# Substitutions in a Minibinder Against a DUF309 Protein

The target was a DUF309 domain-containing protein from Synechococcales.

Target sequence: MERFQPTDLINDPRFQLAVELFNKADWYPAHDAFEELWHETSGQARQTIQGVLQVAVAQLHLQRGNRRGATLLYGEGLGRLKALGTPNLGLDLDQLCTCVENRLQRLQQGQDPDECTVPGLIYDSSVSE

Starting minibinder sequence: SKKEEFERRVEEMREELERAYENGEELDVDRFYMRLMELRRESSKGLSDEEYDEIAKKLDELKEAFFQRFILQ

Modelled complex:
Amino acid sequence: MERFQPTDLINDPRFQLAVELFNKADWYPAHDAFEELWHETSGQARQTIQGVLQVAVAQLHLQRGNRRGATLLYGEGLGRLKALGTPNLGLDLDQLCTCVENRLQRLQQGQDPDECTVPGLIYDSSVSE
Amino acid sequence: SKKEEFERRVEEMREELERAYENGEELDVDRFYMRLMELRRESSKGLSDEEYDEIAKKLDELKEAFFQRFILQ
């Protein structure tokens, strides 16, 4: 059974680049970078990567004006990121989930999600051990 | 061959995408994307590096068409 350790991923330049792209709101390159990591990752770390990837794709939907697509992907991404046992991979997932929940609520109420903070990934310093 | 099997599966998905687009039909974009990711994963395990590179290129083209038509447009 292969398991990916969170600290190994945090130090991986490909993970660091994916986070950087996400934080620049370069959603298409960010999703592509996280997808590559997803293919090379095993175990529960894949849930976190997929959740973050789904948030990036939701942002692509919003850029196109596809609010329904964004709503669905936000919901699925939140479900993965909040699932019990999902590792944080050195990221503050609570912050990300709060941001996405606010944006999702806006979408569900027929309001503009761009009035909320743009999703971002913040490293959780307590995970650096 | 396994390569030909993967090529057939990619072509089936391409035909599905083209039919949905040409007919103006709704596509379950989450499920379609998951199928693309799984197919790439399966092909990476079943093929030589050179064969996989060929399949991955086809999958990248299919993913690009999918994104342009149903995600980015």

The binding outcomes below rest on predicted structures, so both were computed rather than measured.

## Step 1: Y33D+Q73N

According to the prediction, the Y33D+Q73N variant bound the target worse than the starting design, which remained the incumbent. The substitutions replaced an aromatic ring in the binder's second helix with a short acid and shortened its C-terminal side chain. Neither design could be placed reliably on the target, so no contact explained the loss.

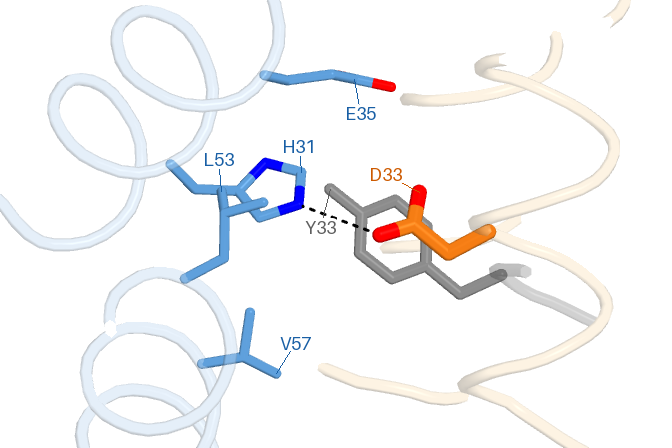
Y33D with target His31, Glu35, Leu53 and Val57; in close-ups the old side chain is gray, the new one orange and target residues blue. In every panel, a dashed line is a polar contact in that particular model; the text follows the consensus of the predictions, so the two can differ.

## Step 2: M34E

After M34E, the binder was predicted to hold the target more loosely than the incumbent did. A flexible, nonpolar side chain in the second helix had become a charged one. The binding mode was uncertain before and after, leaving the cause open, and binder Met34 was retained.

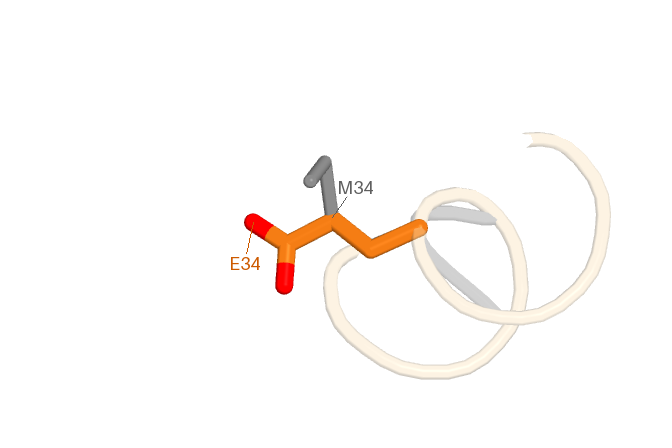
M34E, with the old binder laid onto the new pose and no target residue close enough to draw.

## Step 3: F67L+F70Y+L72V

With F67L+F70Y+L72V, the binder ranked below the incumbent in predicted binding and was set aside. All three substitutions lay in the third helix, where two reduced hydrophobic bulk and one added a hydroxyl to a ring. Without a dependable model of either complex, their effects could not be traced.

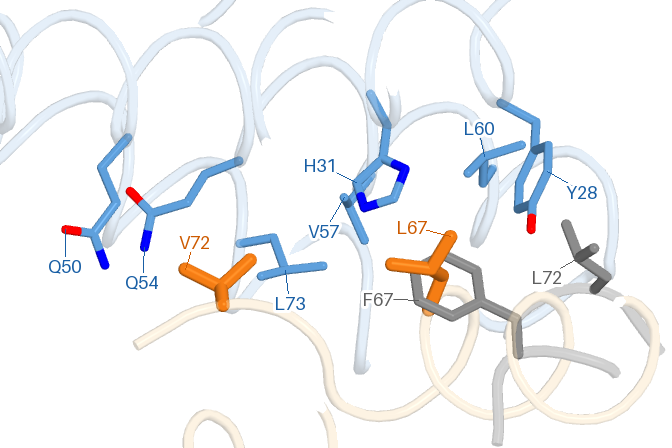
F67L and L72V with target Tyr28, His31, Gln50, Gln54, Val57, Leu60 and Leu73.

## Step 4: K63Y+F70Q

The K63Y+F70Q variant came down to this: it was predicted to bind worse than the incumbent. Its third helix exchanged a positive charge for a ring at one position and a ring for an amide at another. The placement on the target stayed unresolved, and neither substitution was kept.

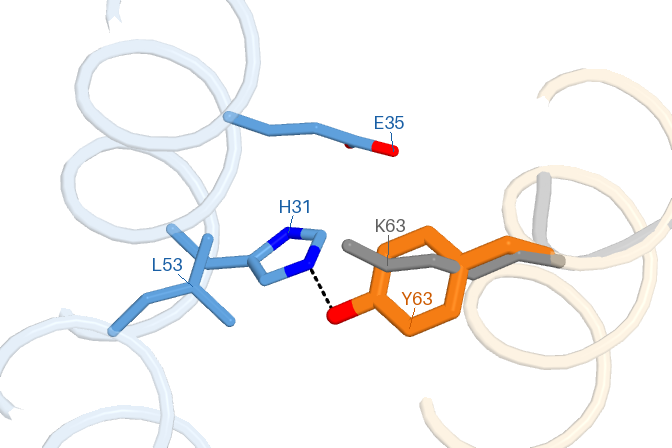
K63Y with target His31, Glu35 and Leu53, the old binder superimposed on the new pose.

## Step 5: Y33M+M37Y+L72W

Variant Y33M+M37Y+L72W, assessed against the target, showed a loss in computed affinity. Tyrosine and methionine traded places in the binder's second helix, while a bulky indole entered the third. Again there were no trustworthy contacts to interpret, and the starting design stood.

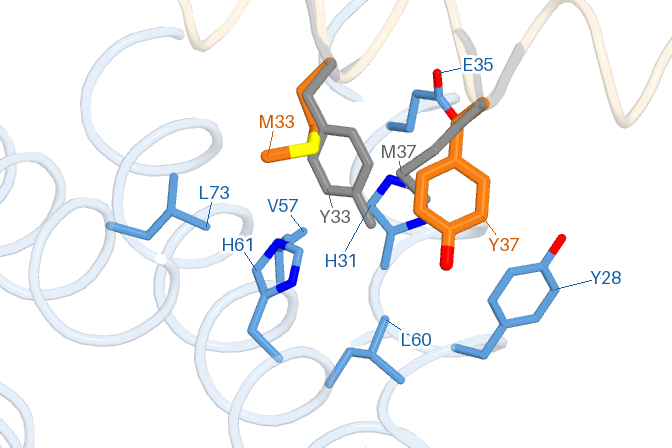
M37Y and Y33M with target residues including Tyr28, His31, Glu35 and Leu60, the old binder laid onto the new pose.

## Step 6: Y33D+I71V+Q73N

The prediction had Y33D+I71V+Q73N binding worse than the incumbent. This variant repeated the substitutions of step 1 and also trimmed a carbon from binder Ile71 in the third helix. Its orientation on the target was too uncertain to suggest a reason, and it was discarded.

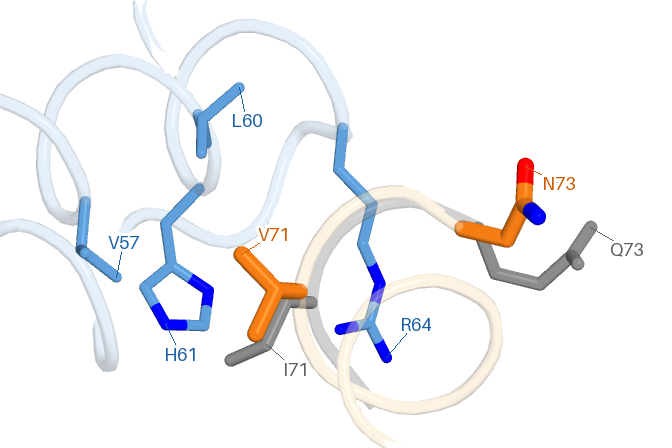
I71V and Q73N with target Val57, Leu60, His61 and Arg64.

## Step 7: E18N+R41Y+D60K

After E18N+R41Y+D60K, the binder was predicted to hold the target far more tightly, and it became the incumbent. A well-defined complex now emerged. Binder Tyr41, in the second helix, rested against target Trp38 and Arg46. Binder Lys60, in the third, only grazed target Glu36, and Asn18, in the first, made no lasting contact.

A neutral ring plausibly suited an indole and a positively charged neighbor, while the charge reversal at binder position 60 may have eased the approach to the target's acidic helix. The substitutions arrived together, however, so none could be credited alone.

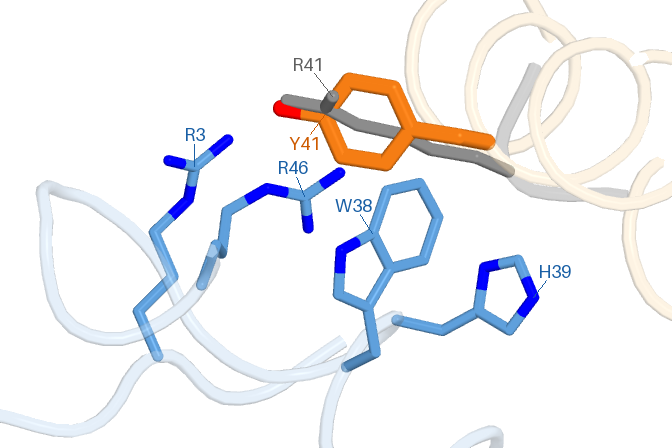
R41Y with target Arg3, Trp38, His39 and Arg46.

## Step 8: D30F+K60L

The D30F+K60L variant lost a great deal of predicted affinity and was rejected. Asp30, in a binder loop, had hydrogen-bonded to target His61 and lain against target Leu73. Phe30 met target Leu73 and Glu76, but its ring could not supply that bond. Binder Leu60 gave up the marginal contact with target Glu36. Losing either charged group may have contributed.

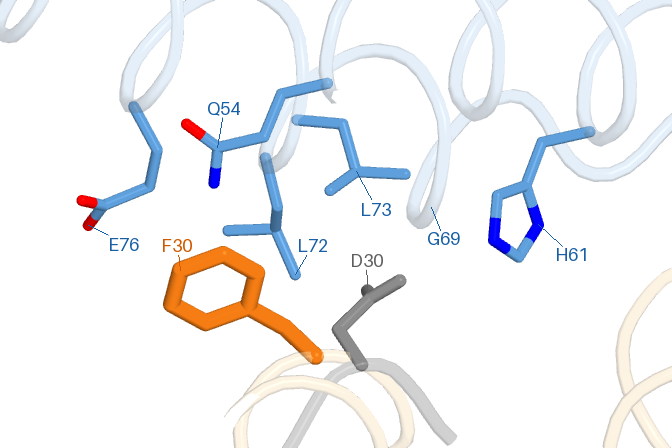
D30F with target Gln54, His61, Gly69, Leu72, Leu73 and Glu76.

## Step 9: Q73N

With Q73N, the binder ranked above the incumbent in predicted binding and replaced it. The binder's terminal Gln73 had only brushed target Arg64, whereas Asn73 hydrogen-bonded to it through its own backbone. The shorter side chain perhaps let the chain end settle against the arginine. The same substitution had appeared in the losing variants of steps 1 and 6, but alongside other changes and in a binder with no settled position.

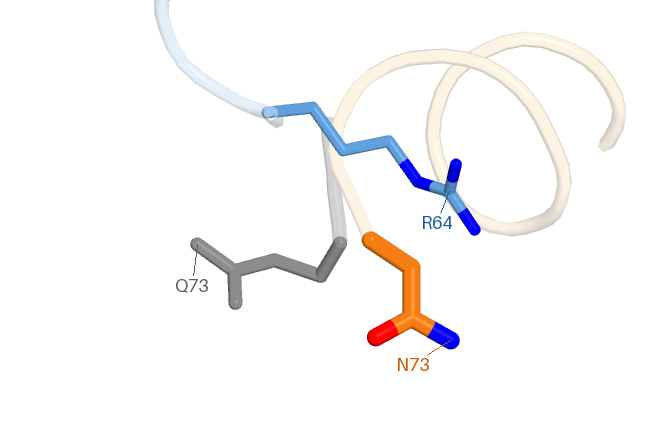
Q73N with target Arg64.

## Step 10: S43A+E54K

For S43A+E54K, the upshot was better predicted binding, and both substitutions were carried forward. Neither binder position engaged the target consistently before or after, so contacts did not explain the gain. Alanine may have steadied the second helix, or lysine in the third may have made the overall charge more favorable.

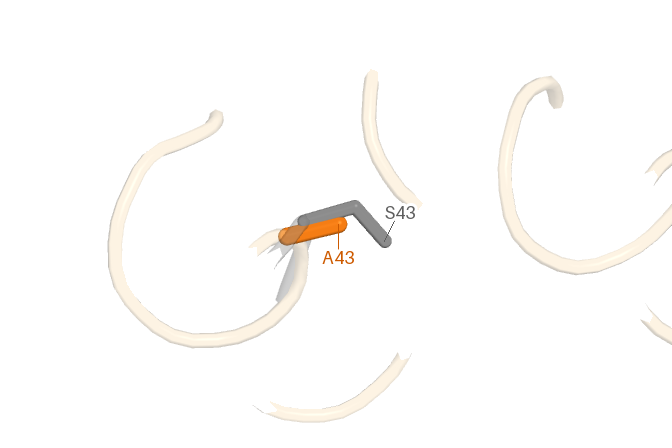
S43A, with no target residue near enough to be shown.

## Step 11: D30H

Variant D30H, evaluated against the target, registered a loss in computed affinity and was not kept. Binder Asp30 had hydrogen-bonded to target His61 and touched target Leu72 and Leu73. His30 instead lay against target Glu76 and hydrogen-bonded to it. Because this substitution stood alone, it suggested that a small acid suited the loop better than a larger ring, even one that found a polar partner.

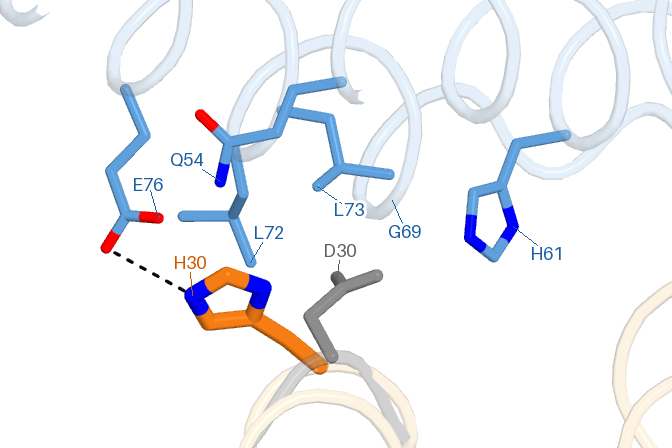
D30H with target Gln54, His61, Gly69, Leu72, Leu73 and Glu76.

## Step 12: Y33D+S44K+I71L

According to the prediction, Y33D+S44K+I71L bound better than the incumbent and took its place. Binder Tyr33 had hydrogen-bonded to target Glu35 and packed against it and Leu53. Asp33 bonded to target His31 instead, although its charge lay close to the equally negative Glu35. Binder Lys44 just reached target His39, where serine had made no stable contact. Binder Leu71 settled against target Leu60 and His61, replacing isoleucine's glancing contacts with these and with Val57 and Arg64.

Other contacts rearranged. Binder Lys63 lost its hydrogen bond to target His31. Binder Asp30 left target His61 and Leu73 for a hydrogen bond to Asn66, a salt bridge with Arg68 and contact with Gly69. The gain may have reflected this collective adjustment, and no single substitution could claim it.

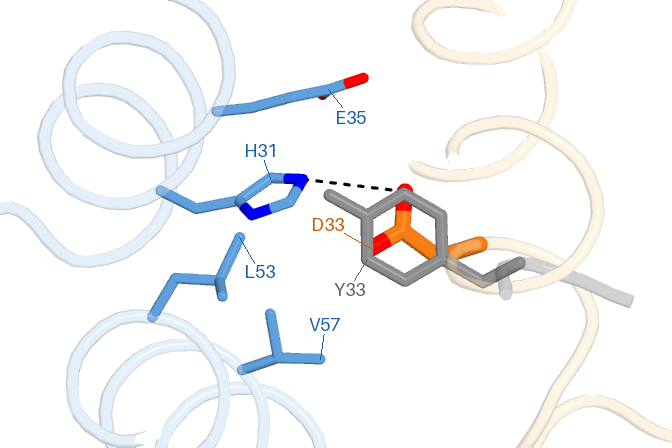
Y33D with target His31, Glu35, Leu53 and Val57.

## Step 13: D30Q+R40A

After D30Q+R40A, the modelled binder held the target far more loosely, and the incumbent stood. Binder Gln30 touched target Gly69 and Leu72 but lacked aspartate's bonds to Asn66 and Arg68. In the second helix, binder Arg40 had formed salt bridges with target Glu35 and Glu36 and leaned on His39, whereas Ala40 scarcely reached that histidine. Removing charge pairs at both sites probably outweighed a new contact between binder Val29 and target His61.

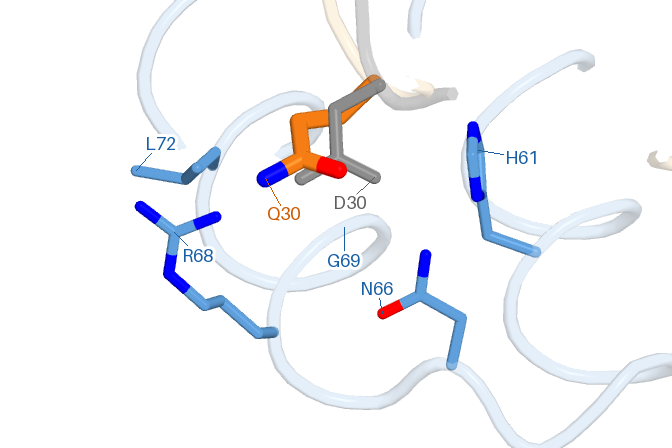
D30Q with target His61, Asn66, Arg68, Gly69 and Leu72.

## Step 14: Y41R+F66L

The Y41R+F66L variant kept about the same predicted affinity and did not displace the incumbent. Binder Arg41 lay against target Trp38 and Arg46 as tyrosine had, despite bringing two positive charges together. Binder position 66, in the third helix, had no persistent target contact in either form.

Binder Asp30 also returned to target His61 and Leu73, giving up Asn66, Arg68 and Gly69. Thus neither its salt bridge nor the ring at position 41 appeared indispensable here, a further reason not to assign the gain of step 7 to tyrosine alone.

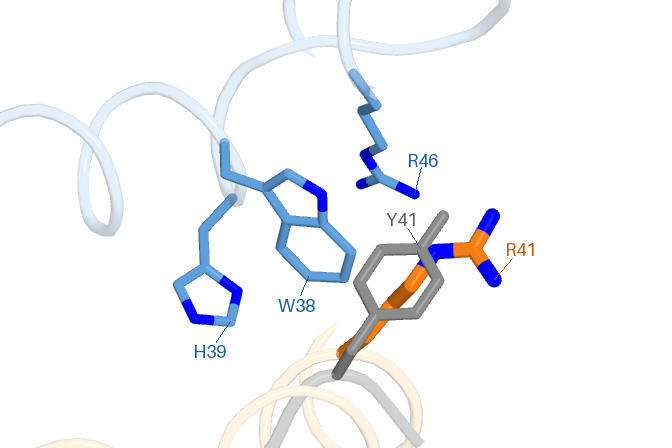
Y41R with target Trp38, His39 and Arg46.

## Step 15: D30Y+R31L+Y41Q

Put simply, D30Y+R31L+Y41Q was predicted to bind far worse, and it was dropped. Binder Tyr30 exchanged aspartate's contacts for hydrogen bonds to target Gln50, Gln54 and Arg80 and packing against Gln54 and Leu73. In the same loop, binder Arg31 had paired with target Glu76 and rested on target Leu72, while Leu31 held neither. Binder Gln41 stayed against target Trp38 and hydrogen-bonded to His39 and Arg46.

Elsewhere, binder Val29 reached target His61, binder Lys44 bonded to the backbone of target His39, and binder Met37 lost target Leu53. The new hydrogen bonds apparently could not make up for the losses, notably the loop's charge pairs.

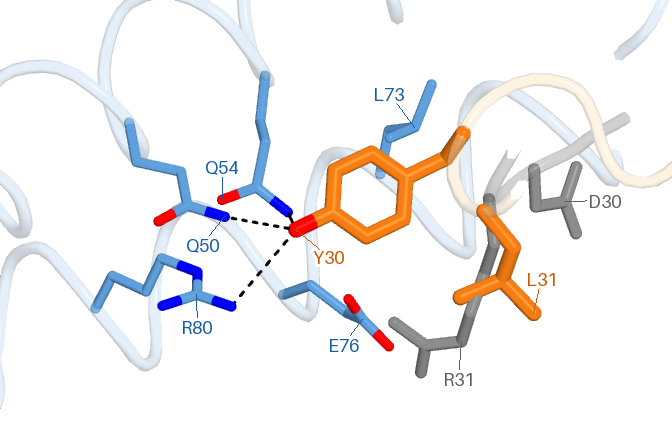
D30Y and R31L with target Gln50, Gln54, Leu73, Glu76 and Arg80, the old binder overlaid on the new pose.

## Step 16: K63H+F70L+L72Q

With K63H+F70L+L72Q, the binder ranked far below the incumbent in predicted binding and was not adopted. In the third helix, binder Lys63 had formed salt bridges with target Asp32 and Glu35, but His63 merely skimmed target His31. The backbone hydrogen bond from binder Phe70 to target Arg64 disappeared, as did the packing of binder Leu72 against target Tyr28.

The whole binder shifted, separating its Arg31 from target Leu72 and its Leu71 from target His61. The third helix seemed to have lost its anchorage, though the share of each substitution was unknown.

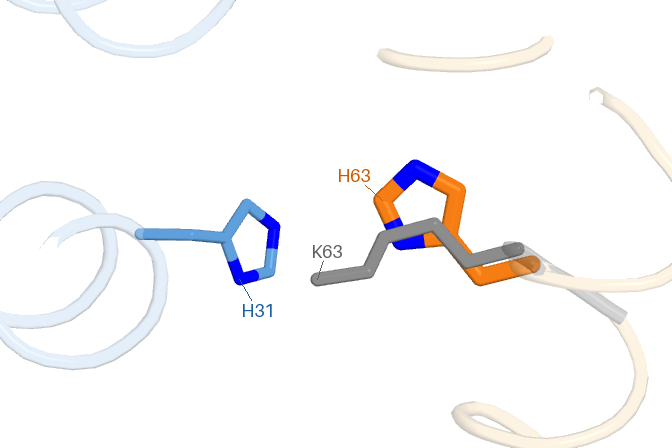
K63H with target His31, the old binder laid onto the new pose.

## The final design and what the predictions favored

The best design was the incumbent from step 12, predicted to bind far better than the start. It carried E18N+Y33D+R41Y+S43A+S44K+E54K+D60K+I71L+Q73N.

Final sequence: SKKEEFERRVEEMREELNRAYENGEELDVDRFDMRLMELRYEAKKGLSDEEYDKIAKKLKELKEAFFQRFLLN

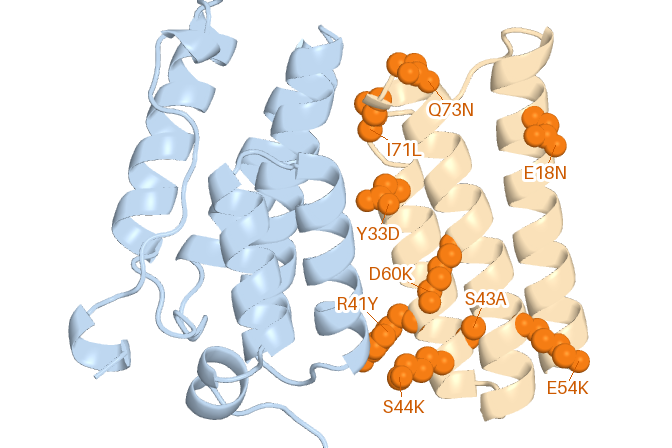
The final complex, with the target pale blue, the binder pale orange and side chains that differ from the start as orange spheres.

The predictions favored complementary charges. In the binder's loop, this meant a short acid at position 30, near target Asn66 and Arg68, and an arginine at 31 for target Glu76. Long, positive side chains at binder positions 40 and 63 matched the target's acidic cluster of Asp32, Glu35 and Glu36.

Packing surrounded these pairs. Binder Met37 and either tyrosine or arginine at 41 covered target Trp38, while the hydrophobic binder residues Phe67, Leu71 and Leu72 covered target Tyr28, His31, Leu60 and His61. Binder Asp33 hydrogen-bonded to target His31, and the binder backbone at 70 and 73 engaged target Arg64, with asparagine preferred to glutamine at the terminus.

The predictions disfavored every variant that replaced binder Asp30, although only histidine was tried alone. They also argued against combinations that removed the binder's positive charge at 31, 40 or 63 or disturbed the hydrophobic end of its third helix, and against trading the loop's charged residues for neutral ones, even when new hydrogen bonds formed.